Substitutions in a minibinder against LolB

The binder covers a largely hydrophobic surface formed by the β-strands of LolB, an outer-membrane lipoprotein from Burkholderiales. Leucines and phenylalanines line this surface, and polar side chains border it. One binder helix, called the main helix here, lies against the hydrophobic residues, while a short strand near the binder's N-terminus pairs with a strand of the target. All structures and binding changes described here are computed, not measured in the lab.

Target sequence: MQRALCVKVARRSTVIFFATLFIAGCANNTRVTAPKDQGLAVAQVWAGRLSLQVQGTPDGVAPQSFSASFELSGQPERGVLTLISPLGNVLGVLKWVPGEAVLDSGDGKLQRFSSVESFLTQSTGAAVPMTALFGWLQGDDTPVPGWTADLTKLREGRISARRDQPSPQASLRVVLDQ

Starting binder, 77 residues: QEIEDASEFLRSPKFLRAARRQFRGNPVLLRRFLEFYGVDPALAEAVPDGDEYDESAEKGAAAFFFLFLLNLPPAPQ

Predicted starting complex, target first:
Amino acid sequence: MQRALCVKVARRSTVIFFATLFIAGCANNTRVTAPKDQGLAVAQVWAGRLSLQVQGTPDGVAPQSFSASFELSGQPERGVLTLISPLGNVLGVLKWVPGEAVLDSGDGKLQRFSSVESFLTQSTGAAVPMTALFGWLQGDDTPVPGWTADLTKLREGRISARRDQPSPQASLRVVLDQ
Amino acid sequence: QEIEDASEFLRSPKFLRAARRQFRGNPVLLRRFLEFYGVDPALAEAVPDGDEYDESAEKGAAAFFFLFLLNLPPAPQ
């Protein structure tokens, strides 16, 4: 009775798919302490600067912009984003897992979001989902409705993306530290 | 480290004052920002002016503002 090998391959196909993603890191149980081989890939951190600009409206509402340094690590479903002001102050640390996200803005308290989907990866309103951001950083032109990404300078550490739909137009620029 | 529901923070007077400062000159965006997070914009109007700078509230407002901008809804028709 080769039950564990034969039967569980099918159930494990779903688990193996996720576990293969994590188990390329799951040998990690041992690797957390022996980082020579893959520590950098598992702990891959993108660091750099981002700017987000949103055009004004015809009725005179001024354009809006946001600029910060950032550190991003993890995967679309589980990760950490740190936003850092131009003066070097941490604005916030966003951590998320399936079904939950918390924001730490530096007062010793974590703010938990009760609706993760509208926060992280929901593309209603033409947001850039974390799936797409992780894809673009890895050189995959992940399609996002209404957005056009320019990855041609990614080897130089540059990403540009523009949202033409819906109005108002928005642009996202990323410049990686290396 | 203490964990609390973001909805309480987002309705606090210190956060609402920080949001009003962040969106000075853009009352439409302030309203959309608060509505995006399920906050009644009238709460921001009711908070007294002239209070102190709260560093954590200002940082929180900036972080929530960034996330809102990623999701900015269309301009009014």

Every substitution is in the binder, and each mutant is compared with the parent sequence, meaning the best design up to that point.

Leu69, on the main helix, rests against the target's Leu52, Val54 and Gln64. Does Leu69→Phe make a better, worse or equivalent binder? A worse one, by prediction. The mutant cannot be placed reliably on the target, so its contacts are unknown. The rigid ring may be too bulky for this spot, and Leu69 stays.

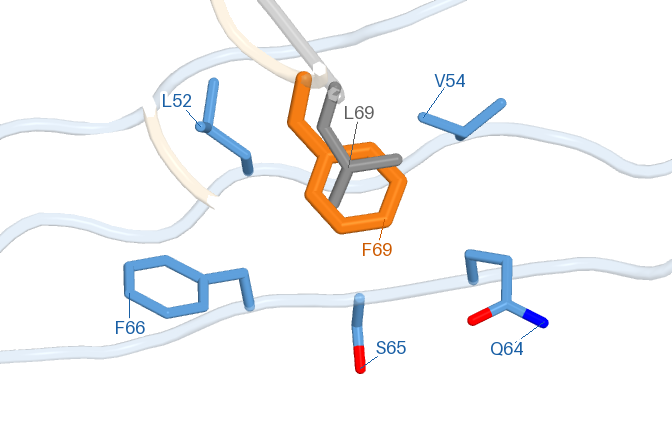
Leu69→Phe, with the old side chain in gray, the new one in orange, and target residues including Leu52, Val54 and Gln64 in blue. Only one of the repeated predictions is pictured each time, with dashes for its possible hydrogen bonds; the text counts only contacts that most of the models share.

Phe65, a turn earlier, lies against the target's Gln64 and Phe66. Is Phe65→Arg predicted to be the better binder? Yes, it is. Arginine hydrogen-bonds to the target's Gln64 and Ser65 backbone, which suggests that this border suits a long hydrogen-bond donor better than a nonpolar ring. Arg65 joins the parent sequence.

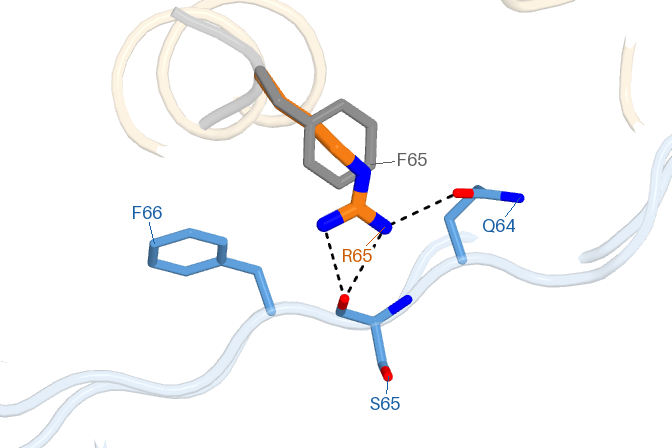
Phe65→Arg beside target residues Gln64, Ser65 and Phe66.

Its neighbor Phe64 touches the target's Leu103 and Phe113. Is Phe64→Leu likely to improve, impair or maintain binding? It is predicted to improve it greatly. Leucine keeps the same partners, while the binder's Leu10 and Tyr37 now also reach Phe113, and its Asn26 hydrogen-bonds to the backbone of target Ala62. A few other contacts drop away, but the smaller side chain may let the binder close more snugly around Phe113. Leu64 is carried forward.

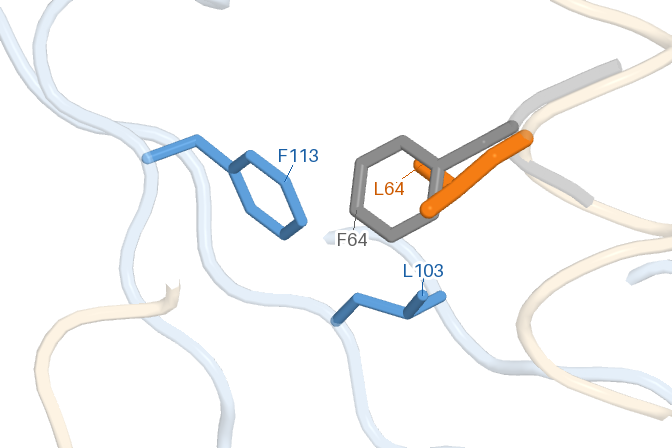
Phe64→Leu with target residues Leu103 and Phe113.

Ala6, in the binder's first helix, tucks against the target's Gln111 and Phe113 and shares a backbone hydrogen bond with Arg112. Is Ala6→Gln good or bad for binding? Very bad, in the prediction. Glutamine hydrogen-bonds to the target backbone at Arg112 and Phe113 but loses alanine's close packing with Phe113. The new bonds probably cannot pay for disturbing a tight fit, and Ala6 remains.

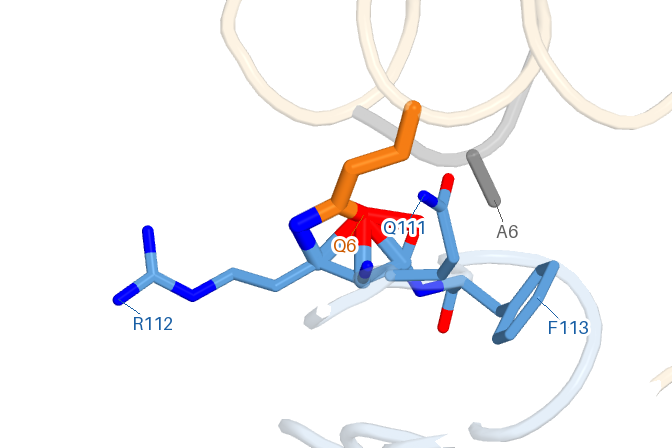
Ala6→Gln with target residues Gln111, Arg112 and Phe113.

Back on the main helix, Arg65 bonds to the target's Gln64 and Ser65 backbone. Is predicted binding up, down or flat after Arg65→His? Down. Histidine holds on to Gln64 but not Ser65, perhaps because it lacks arginine's reach. Polarity alone seems not to be enough, and the parent sequence keeps Arg65.

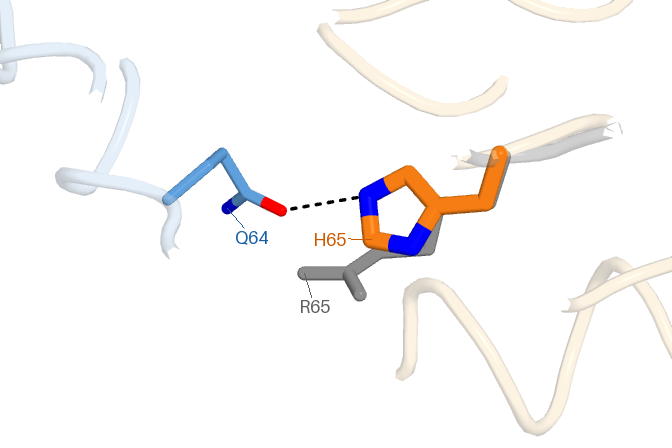
Arg65→His near target Gln64, with the old binder laid onto the new pose.

Leu72, in the tail after the main helix, touches the target's Pro168 and hydrogen-bonds through its backbone to Arg163. Is Leu72→His a better, worse or equivalent binder? About equivalent, as modelled. Histidine finds no lasting partner on the target, so the lost contacts appear to contribute little. The substitution is not kept.

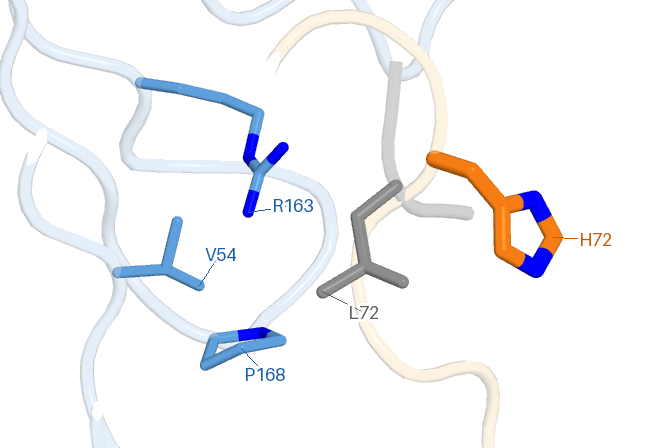
Leu72→His with target residues Val54, Arg163 and Pro168.

Glu4, on the binder's short strand, forms a salt bridge with the target's Lys109 and pairs with the backbone of Leu110 and Arg112. Is Glu4→Trp predicted to bind better? No, about the same. Tryptophan gives up the salt bridge but still leans on Lys109 and preserves the strand pairing, which probably matters more here than charge. Glu4 stays.

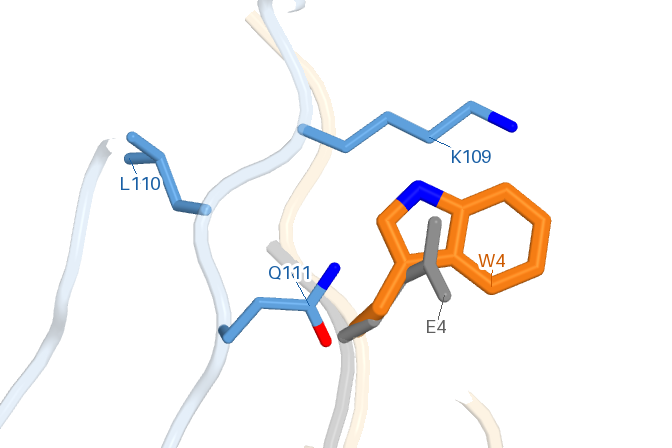
Glu4→Trp alongside target residues Lys109, Leu110 and Gln111.

Ser56, early in the main helix, hydrogen-bonds with Ser105 and Asp107 in a target loop. Should Ser56→Gly improve, impair or maintain binding? It is expected to maintain it. Glycine keeps only the backbone bond to Ser105. The hydroxyl's bonds may be worth little because water can replace them. The parent sequence is unchanged.

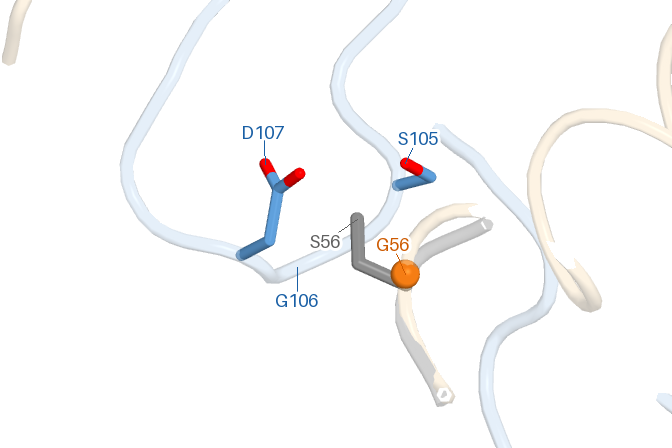
Ser56→Gly by target residues Ser105, Gly106 and Asp107.

Leu67, farther along that helix, contacts the target's Leu94 in the parent sequence. Is Leu67→Val good or bad for predicted binding? Neither. Valine meets the target's Phe119 instead, so one hydrophobic contact apparently stands in for another. Leu67 is retained.

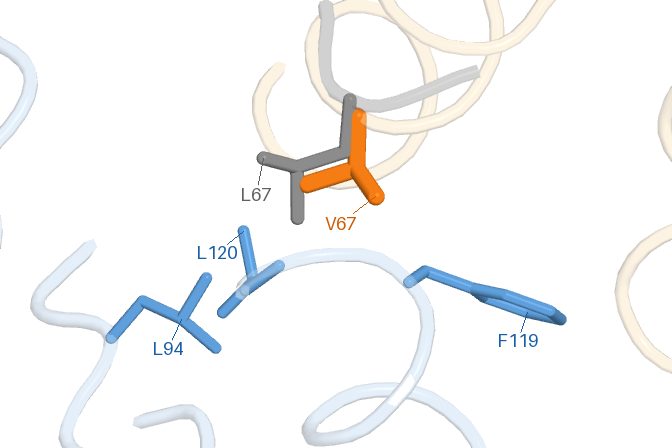
Leu67→Val with target residues Leu94, Phe119 and Leu120.

Pro74, in the binder's tail, sits against the target's Pro166. Is modelled binding up, down or flat after Pro74→Val? Flat. Valine makes no consistent contact with the target, another sign that the tail probably bears little of the load. Pro74 stays.

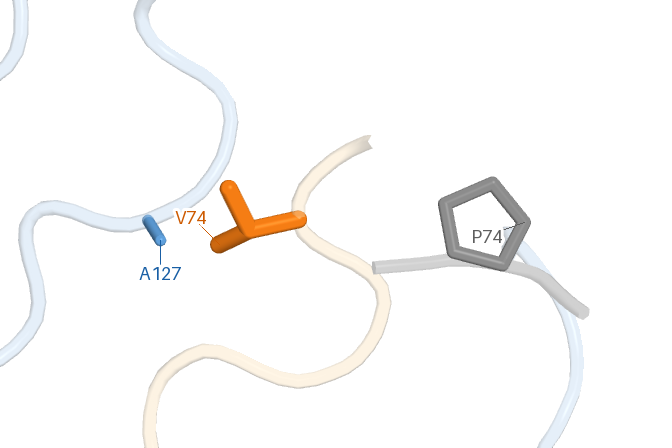
Pro74→Val with target Ala127, the old binder being laid onto the new pose.

Lys59, on the main helix, lies along the target's Leu91. Does Lys59→Phe give a better, worse or equivalent binder? A far worse one, by prediction. No dependable bound arrangement emerges, so contacts cannot explain the loss. Lysine offers a slender, flexible stem with a tip that can stay in water, and a broad ring may not fit the same space. Lys59 remains.

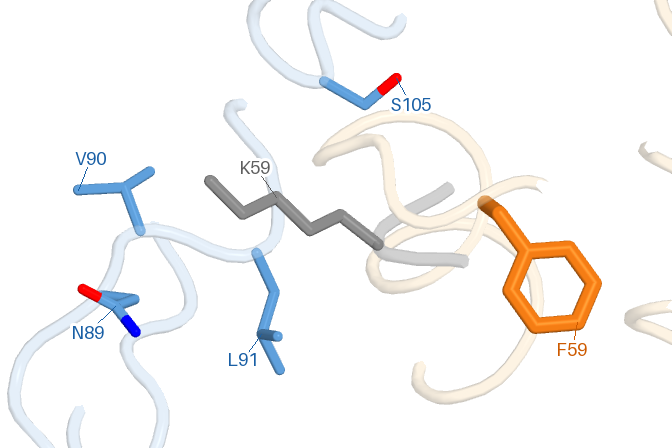
Lys59→Phe laid onto the earlier design's pose, with target residues Asn89, Val90, Leu91 and Ser105.

Leu29, in the binder's third helix, touches the target's Val61 and Gln64. Is Leu29→Met the better binder in the prediction? No, it is comparable. Methionine reaches the same residues, as seems reasonable for a nonpolar side chain of similar size. It is not carried forward.

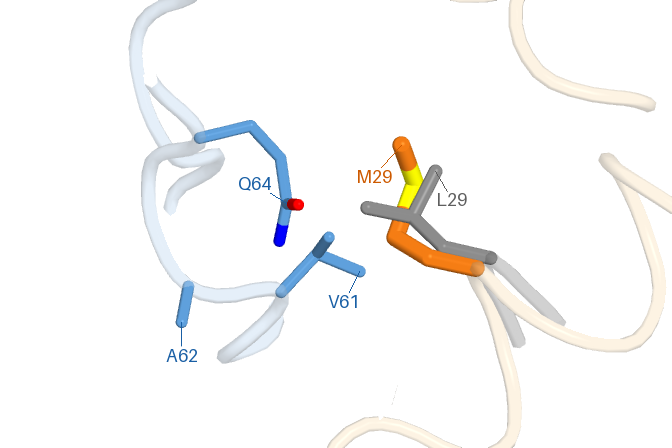
Leu29→Met with target residues Val61, Ala62 and Gln64.

Asn26, in a nearby binder loop, hydrogen-bonds to the backbone of target Ala62. Will Asn26→Phe improve, impair or maintain binding? The prediction is that it maintains it. The ring rests on Ala62 in place of the hydrogen bond. That bond also vanishes in several other mutants that fare about the same as their parent, so it is probably dispensable. The parent sequence keeps Asn26.

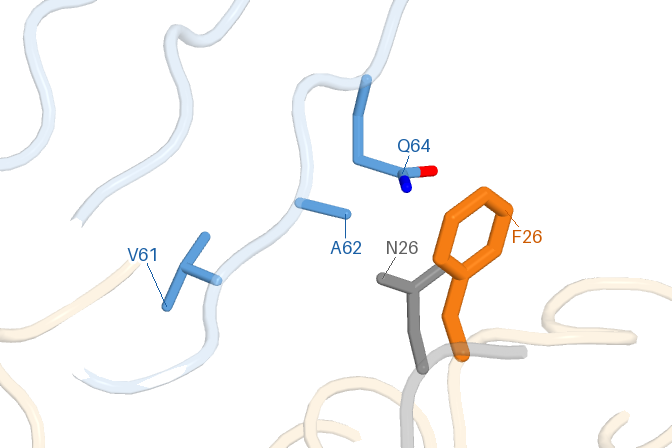
Asn26→Phe near target residues Val61, Ala62 and Gln64.

Ala63, in the middle of the main helix, only grazes the target's Leu83 and Leu103. Is Ala63→Val good or bad for binding? Good, as computed. Valine makes full contact with both and with the target's Leu91, so its extra methyl groups likely fill a hydrophobic gap. Among other shifts, the binder's Lys59 regains a hydrogen bond to the backbone of target Val90. Val63 enters the parent sequence.

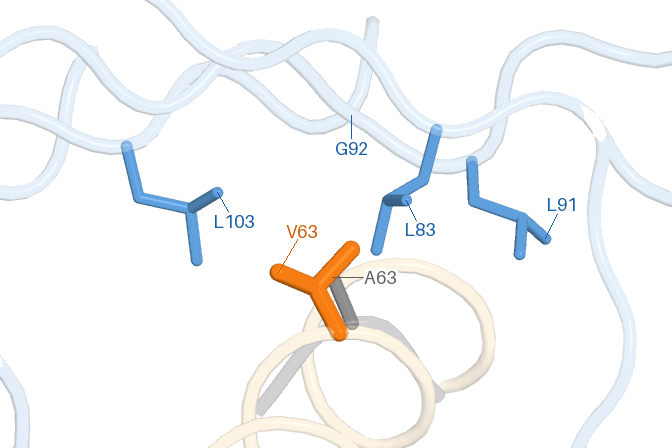
Ala63→Val among target residues Leu83, Leu91, Gly92 and Leu103.

Gly60, a turn earlier, has just glancing contact with the target's Leu91, Leu103 and Ser105. Is predicted binding up, down or flat after Gly60→Met? Flat. Methionine settles against the target's Leu103, Ser105 and Gln111, but binder Tyr37 parts from target Phe113, and binder Ala62 from target Leu91. The gains and losses may cancel, and Gly60 stays.

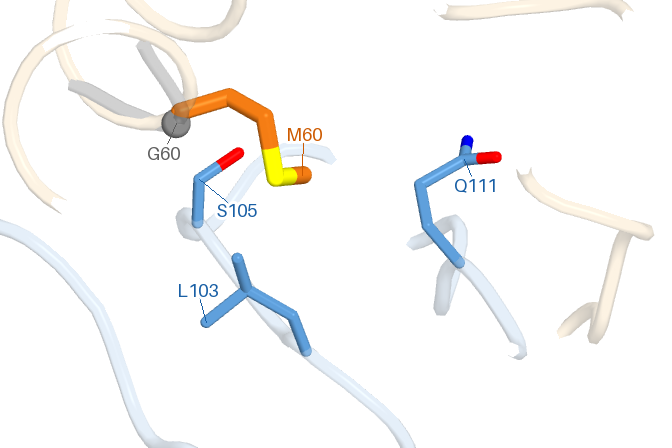
Gly60→Met with target residues Leu103, Ser105 and Gln111.

The best design overall is Ala63→Val/Phe64→Leu/Phe65→Arg. It is predicted to bind far better than the starting binder, and its interface is modelled with confidence.

Final sequence: QEIEDASEFLRSPKFLRAARRQFRGNPVLLRRFLEFYGVDPALAEAVPDGDEYDESAEKGAAVLRFLFLLNLPPAPQ

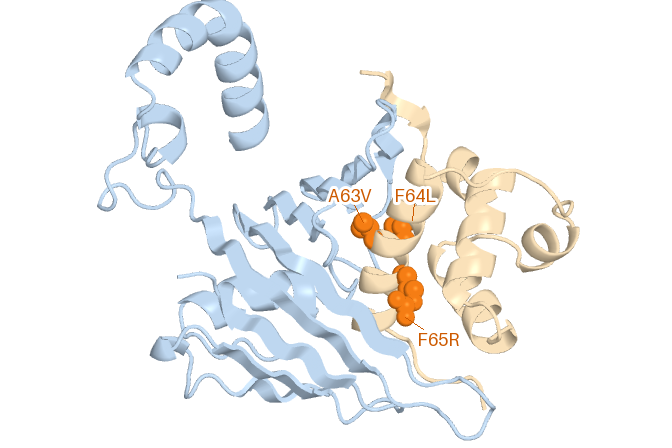
The whole final complex, with the target in pale blue, the binder in pale orange and the side chains of Ala63→Val/Phe64→Leu/Phe65→Arg as orange spheres.

What does LolB want from a binder? The predictions favor a helix whose hydrophobic side chains are sized to their sites: valine over alanine at binder position 63, among the target's Leu83, Leu91 and Leu103, and leucine over phenylalanine at 64 and 69. The binder's Phe66 and Leu70 also sit against hydrophobic target residues, though no mutant tests them. At the border, the predictions favor arginine at 65, long enough to hydrogen-bond with both Gln64 and the Ser65 backbone of the target. The binder's Glu2 and Glu4 pair with a target strand through their backbones, and just beyond them a small alanine is favored at 6, against the target's Phe113.

The changes to avoid, by prediction, are a phenylalanine ring at 59, 64, 65 or 69, the longer glutamine at 6 and the shorter histidine at 65. Binder positions 4, 26, 29, 56, 60, 67, 72 and 74 each tolerate the one substitution tried, without predicted gain. Added bulk appears to help where it fills a hydrophobic gap, and to cost where the fit is already close.